Substitutions in an antibody Fv against an Asp23/Gls24 family protein

The target was the Asp23/Gls24 family envelope stress response protein from Mycoplasmopsis gallinacea.

Target sequence (residues cited without a prefix): MNSITISNNKILTYVVEESALFDAINIAIKQIKYVRLIGEPRLSFDDSKSNLQIYLSIKINTKNEGIDSFDVLKEVVSSVEKACSFLIDQKPINVQVVVLDNN

Starting Fv (heavy chain H: and light chain L:, each numbered sequentially): VH: EVQLLESGGGLVQPGGSLRLSCAASGFLKELRMINWVRQAPGKGLEWVSSIILSNGDIYYADSLKGRFTISRDNSKNTLYLQMNSLRAEDTAVYYCARTRSWYFLIWGQGTLVTVSS VL: QSVLTQPPSASGTPGQRVTISCTGTSSNIGLLNFVSWYQQLPGTAPKLLIYGNNKRPSGVPNRFSGSKSGTSASLAISGLRSEDFADYYCGTADLRQLTHVFGGGTRLEIK

Folding the sequences together gives this model.
């Protein structure tokens, strides 16, 4: 475990948009080679609803092809931020990623 | 009540440049996402570009990437579309439009760009 | 080149009902619950008609309705009137491209 996880809060006004955010995150991650999203993302909105926090668990397997795992992680963060910002018209404050062991 | 007004259209030769403006009657930050959408004569709607006003993230249609640049001036409540290397196929009415989430709620009246010799 | 496919035309008689289809893909209509429809009267800018698949903005009559099933969406117009002569466009997001996409448009004629 290499992150501190805060529990996700589902807000009634975002029920439909929450499922769209889950889909956007899944699509963004599926386009990235060597990575797999584990479980469902967790979302948290601050009290003003101006900021979004996103919590992800992933596995990275570069298959010994000389790919830097940190470059994959950076791409995950960047791609998720861009997809979610496109969908909800605002930038997430924080994308926290737990990289799980492959064992 | 927010209104959007486009300007800067006109006749330009192929290979030329134009800058379109979209003036907003309200605070730009309250508009969240502003877009350019175009419509060639007798054709359908084509999304061009978006900017998220709270953070400045920008999105372009793939076919226009590199030729068109969206930008803003918050002090003037104005969004810009810089169009370079114009081609005849860029001839269209260009609309400025506000989205909330993914629907286009507010549209300007459009400005015509004609690219021809 | 439209990602969303609409019939190029539709027609009906006053008082009847017509539907206009919009077919997309799994990365847009199939995954998102947010299809929108726009009415464009001749010589005017488009106007939002339906958002969120089936919701009407204030001022849009309830004879306009939207629905979505799978990778397809439909606009239904009941009680057709001569003023409904317009082009109708569907729209949504494409999550693979991070773009907004429109259908090619449907010209509705009232006979």

All structures and binding effects here were computed, so they are plausible guesses rather than measurements.

1. The first trial was L:p.Thr99Arg in CDR-L3, where the threonine only grazed target Phe86. Introducing it lowered the predicted affinity, and the starting design remained the incumbent. The variant could not be placed reliably on the target, so no contacts explained the loss.

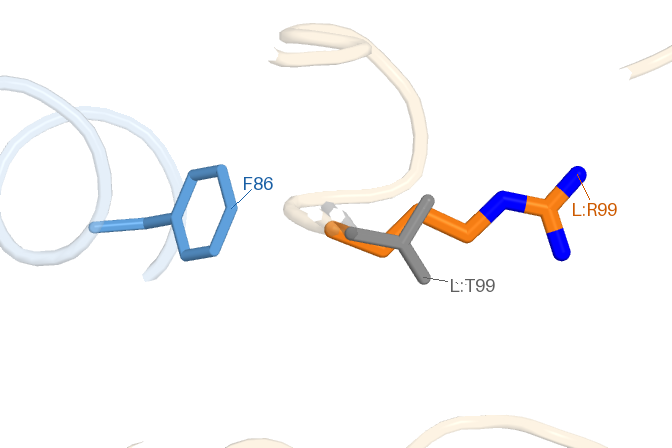
L:p.Thr99Arg overlaid on the earlier pose near target Phe86, with the old side chain gray, the new one orange and the target blue. Only one of the repeated predictions is pictured each time, with dashes for its possible hydrogen bonds; a bond that most other predictions lack is treated as absent in the text.

2. L:p.Leu95Phe changed a CDR-L3 leucine that rested on the target's helical Ala24 and Ile27. Modelled against the target, the variant showed a large loss in affinity and was dropped. Its pose was uncertain, but a rigid ring may have fitted this helix surface less well than leucine.

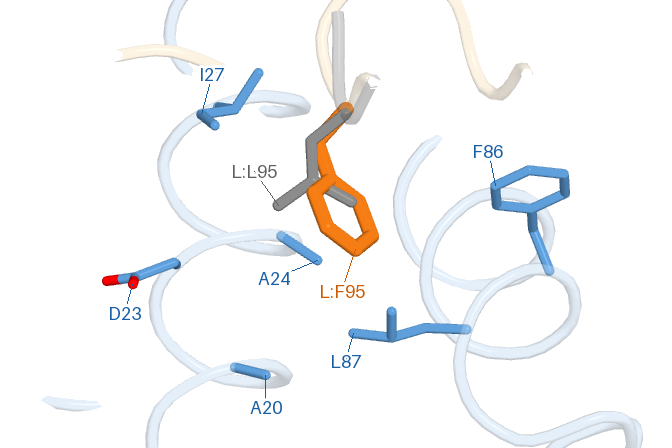
L:p.Leu95Phe overlaid on the earlier pose near target Ala24, Ile27 and Leu87.

3. H:p.Asp57Gly + L:p.Leu31Phe replaced a CDR-H2 aspartate that brushed Ser85 and a CDR-L1 leucine that lay against Ile27. With this pair, the predicted complex seemed far more loosely bound, and neither substitution was kept. No dependable pose emerged. Extra loop flexibility or crowding near Ile27 could have been responsible, but the two were not separated.

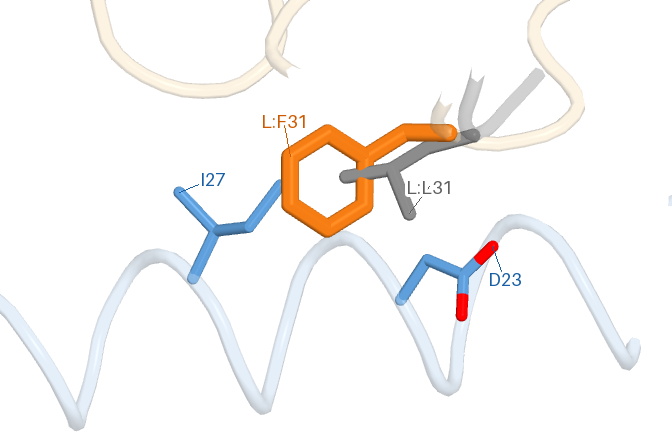
L:p.Leu31Phe overlaid on the earlier pose near target Asp23 and Ile27.

4. H:p.Ile52Tyr + H:p.Thr99Asn altered a CDR-H2 isoleucine in contact with Ser85 and Asp89, and a CDR-H3 threonine just within reach of Asp89. This variant was predicted to be a weaker binder than the incumbent and was discarded. Its placement was unresolved. Tyrosine may have been too bulky, though the asparagine could equally have been at fault.

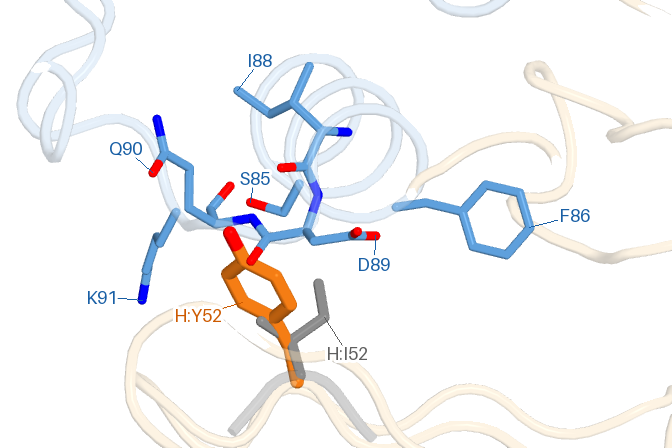
H:p.Ile52Tyr overlaid on the earlier pose near target Ser85, Asp89 and Gln90.

5. H:p.Asp57Arg + H:p.Arg100Tyr changed two residues with only glancing contacts, the CDR-H2 aspartate with Ser85 and the CDR-H3 arginine with Asp89. Introducing the pair raised the predicted affinity and produced a new incumbent. H:Arg57 formed a salt bridge with Glu81 and lay along Lys82, while H:Tyr100 met Asn8. H:Ser101 gained a hydrogen bond to the Leu87 backbone and L:Leu95 reached Leu87, although H:Ile58 lost its backbone hydrogen bond to Lys82. Both charge pairing and aromatic packing plausibly helped, but this trial could not divide the credit.

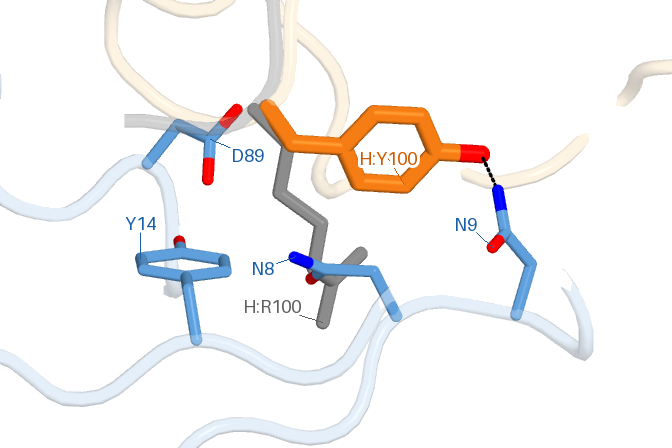
H:p.Arg100Tyr near target Asn8, Asn9, Tyr14 and Asp89, with the earlier binder overlaid on the variant's pose.

6. H:p.Ser54Gly removed the side chain of a CDR-H2 serine that touched Lys91 and made a backbone hydrogen bond to it. The variant showed essentially no change in computed affinity, so the serine stayed. Glycine held no lasting target contact, but H:Asn55 gained a hydrogen bond to Ser85, and H:Tyr100 reached Asn9 and Leu12. These gains may have offset the loss.

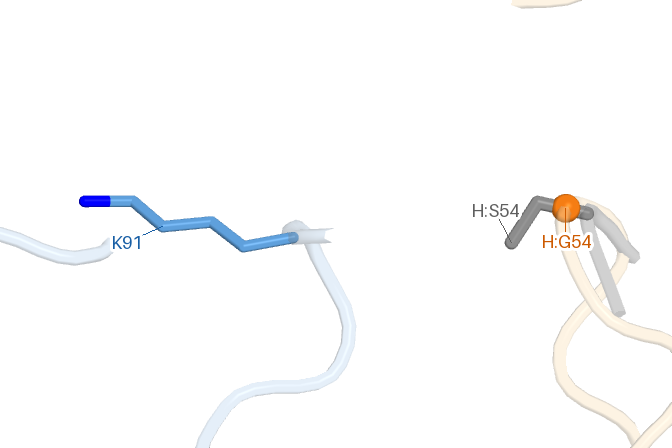
H:p.Ser54Gly beside target Lys91.

7. L:p.Phe34Tyr added a hydroxyl to a CDR-L1 ring that sat against Ala20 and Leu87. With it, the modelled complex seemed more tightly bound, and the substitution was carried forward. The tyrosine lay against target Tyr14 instead, and L:Arg96 gained a backbone hydrogen bond to Gln31. The more polar ring probably suited a position beside the target's strand.

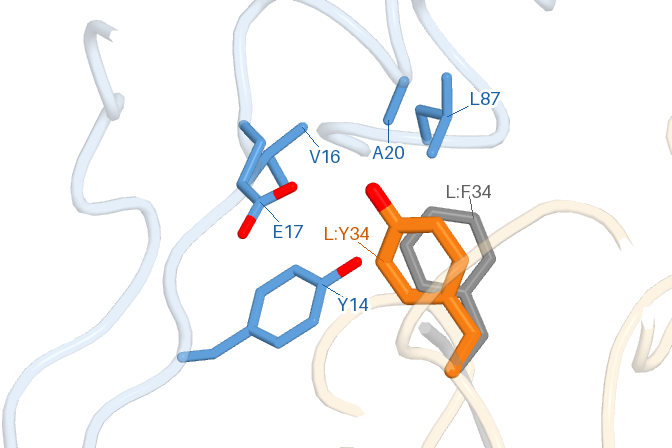
L:p.Phe34Tyr among target Tyr14, Glu17, Ala20 and Leu87.

8. H:p.Tyr100Arg restored the original residue where tyrosine now contacted Ser7 and hydrogen-bonded to Asn9. This variant was predicted to be a much weaker binder than the incumbent, so tyrosine was retained. Arginine still reached Ile6, Ser7 and Tyr14, but the Asn9 bond disappeared, as did the contact between H:Leu105 and Ile11. The reversion isolated the tyrosine's value in this background, suggesting that a ring suited the strand better than a flexible, charged chain.

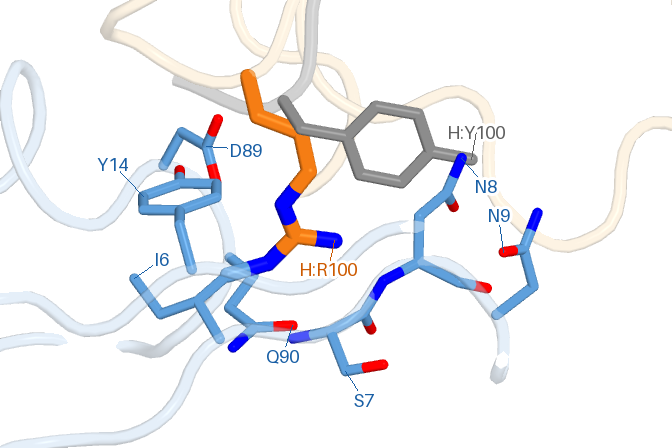
H:p.Tyr100Arg near target Ile6, Ser7, Asn9 and Tyr14.

9. H:p.Trp102Thr replaced a CDR-H3 tryptophan that pressed against Phe86 and Leu87. Introducing it raised the predicted affinity, and the variant became the incumbent. Threonine only skimmed those two residues, so the contacts did not explain the gain. The large indole may have cost more in crowding or loop strain than its packing repaid.

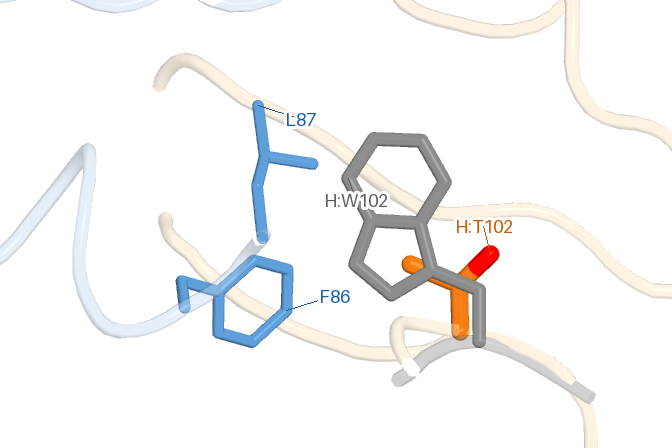
H:p.Trp102Thr beside target Phe86 and Leu87.

10. L:p.His100Phe swapped rings in CDR-L3, where histidine rested on Phe86. Modelled against the target, the variant lost affinity and was set aside. Phenylalanine also contacted Phe86, leaving no visible cause. Histidine's smaller size or polar nitrogens may have fitted the surroundings better.

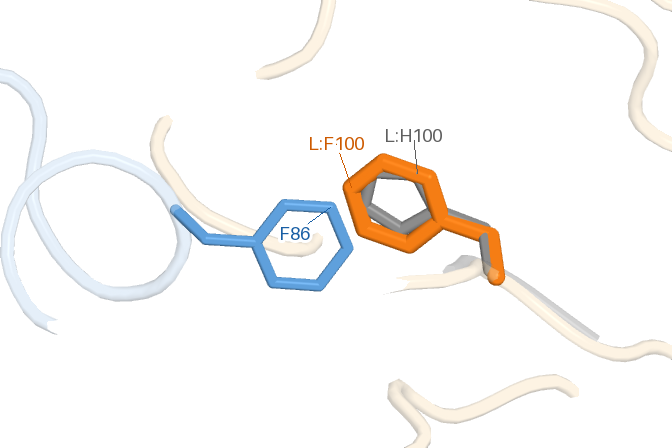
L:p.His100Phe beside target Phe86.

11. H:p.Tyr103Phe took the hydroxyl off a CDR-H3 ring lying against Tyr14. With this substitution, the predicted complex seemed more tightly bound, and it was kept. Phenylalanine preserved the Tyr14 contact, while L:Tyr34 lost an Ala20 contact and a hydrogen bond to the Glu17 backbone, both present in the incumbent. Those losses did not account for a gain, but the hydroxyl may have been costly to bury.

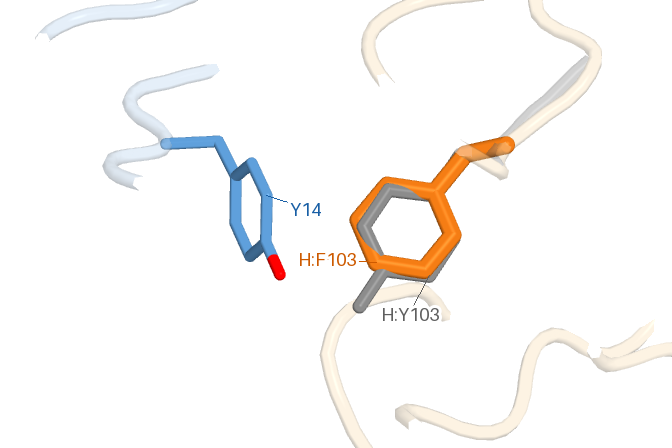
H:p.Tyr103Phe beside target Tyr14.

12. H:p.Ser101Phe changed a CDR-H3 serine that touched Ile6 and Tyr14, hydrogen-bonded to the Leu87 backbone and bonded to Asp89 through its own backbone. This variant was a weaker predicted binder than the incumbent and was not kept. The ring contacted Ile6, Tyr14, Val16 and Leu87, and H:Tyr100 and H:Leu105 reached Asn8. However, both of the serine's hydrogen bonds vanished, and H:Ile52 left Gln90. The added packing apparently could not replace those polar anchors.

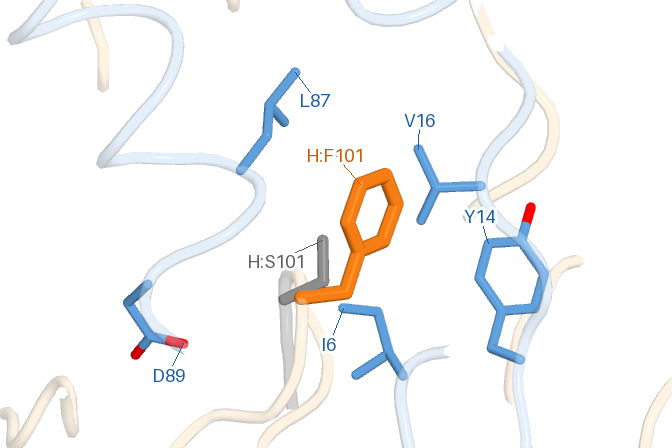
H:p.Ser101Phe among target Ile6, Tyr14, Val16, Leu87 and Asp89.

13. H:p.Asn55Thr altered a CDR-H2 asparagine that made only slight contact with Lys91. Introducing it left the predicted affinity about the same, and the incumbent stood. Threonine touched Lys91 just as lightly, suggesting a peripheral position that tolerated either small polar residue.

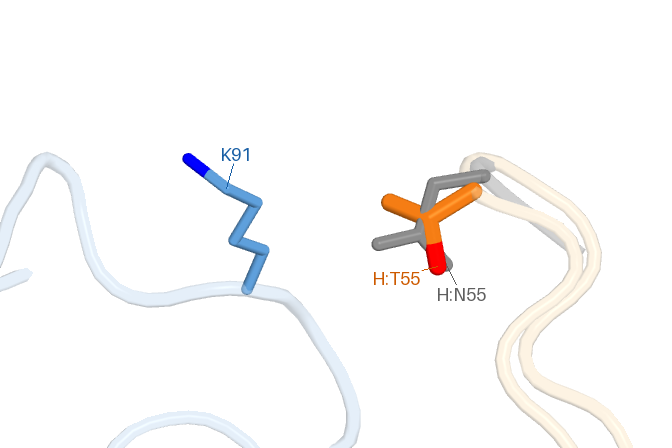
H:p.Asn55Thr beside target Lys91.

14. L:p.Tyr51Arg replaced a framework tyrosine that lay across Leu12 and Tyr14 and hydrogen-bonded to the Thr13 backbone. The variant showed a large loss in computed affinity and was dropped. Arginine merely brushed Thr13 and Tyr14. H:Tyr100 gained Leu12 but lost Ile6, H:Leu105 lost Ile11, and H:Ile52 lost Gln90. Tyrosine probably held this stretch of the target with both ring and hydroxyl, a combination arginine could not reproduce.

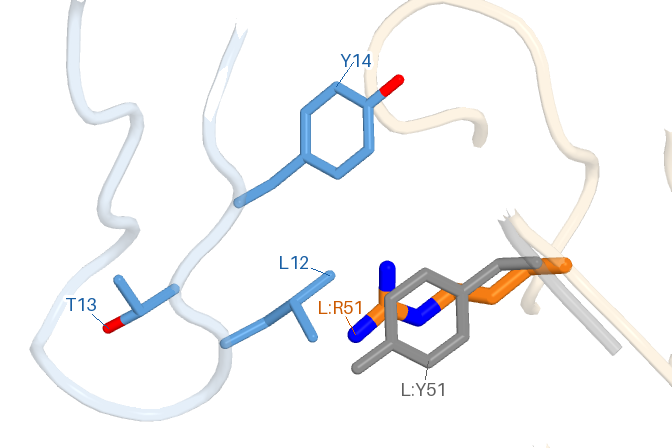
L:p.Tyr51Arg near target Leu12, Thr13 and Tyr14.

15. H:p.Tyr100Pro replaced the CDR-H3 tyrosine, which by then rested on Ile6 and Ser7. With proline, the modelled complex seemed far more loosely bound, so tyrosine stayed. Proline kept only the Ser7 contact. H:Thr102 settled against Phe86, but H:Ser101 lost its backbone bond to Asp89 and H:Ile52 lost Gln90. Proline may have distorted the loop, and, like arginine, it offered the strand no aromatic face.

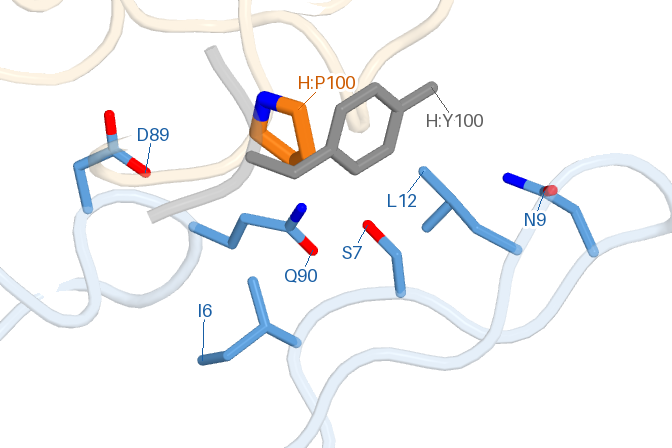
H:p.Tyr100Pro near target Ile6, Ser7, Asp89 and Gln90.

16. H:p.Arg32Gln + L:p.Lys55Val removed two positive charges, a CDR-H1 arginine against Asp89 and a CDR-L2 lysine that grazed Thr13. This variant was predicted to be a weaker binder than the incumbent and was discarded. Glutamine scarcely reached Asp89, and valine made no persistent contact. H:Met33 gained a backbone hydrogen bond to Asp89 while H:Ser101 lost its own, and H:Ile52 left Gln90. Losing a positive charge beside Asp89 was a plausible cause, though neither substitution was tested alone.

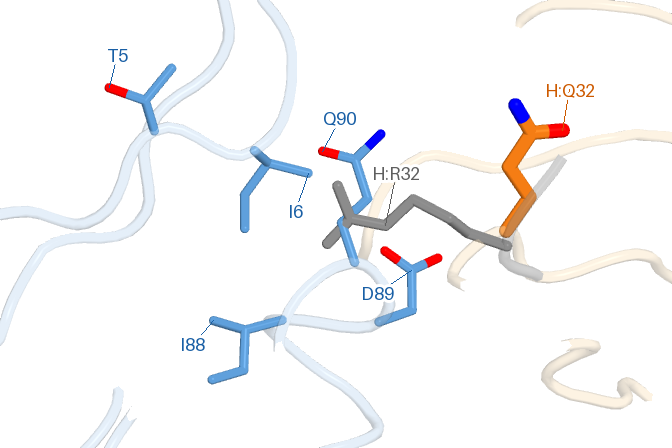
H:p.Arg32Gln near target Ile88, Asp89 and Gln90.

The best design carried H:p.Asp57Arg + H:p.Arg100Tyr + H:p.Trp102Thr + H:p.Tyr103Phe + L:p.Phe34Tyr. It was predicted to bind far better than the starting Fv, with a confidently modelled interface.

Final sequence: VH: EVQLLESGGGLVQPGGSLRLSCAASGFLKELRMINWVRQAPGKGLEWVSSIILSNGRIYYADSLKGRFTISRDNSKNTLYLQMNSLRAEDTAVYYCARTYSTFFLIWGQGTLVTVSS VL: QSVLTQPPSASGTPGQRVTISCTGTSSNIGLLNYVSWYQQLPGTAPKLLIYGNNKRPSGVPNRFSGSKSGTSASLAISGLRSEDFADYYCGTADLRQLTHVFGGGTRLEIK

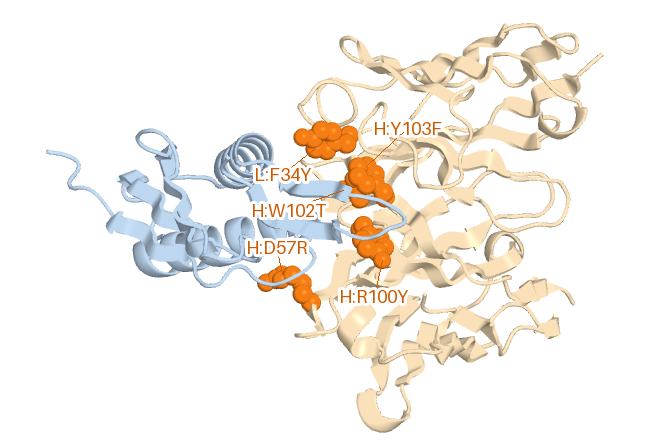
The whole final complex, with the target pale blue, the binder pale orange and the side chains that differ from the start as orange spheres.

Overall, the predictions favored a binder that covered both the target's strands and its helices. Along target Ile6 to Tyr14, they favored aromatic residues: tyrosine at H:100, L:34 and framework position L:51, and phenylalanine at H:103. Near Phe86 to Asp89, they preferred small polar CDR-H3 residues, namely the hydrogen-bonding H:Ser101 and its neighbor H:Thr102. On the helices, L:Leu95 and L:His100 both fared better than phenylalanine, while the untested H:Tyr59 and L:Leu98 covered Lys82 and Phe86. Arginines facing acidic residues, H:Arg57 at Glu81 and H:Arg32 at Asp89, also looked useful, although that evidence came only from paired substitutions.

The predictions disfavored arginine at H:100, L:51 or L:99, proline at H:100, and bulky rings at H:101 or H:102. More contact was not always better: enlarging H:101 lowered the predicted affinity, while shrinking H:102 raised it.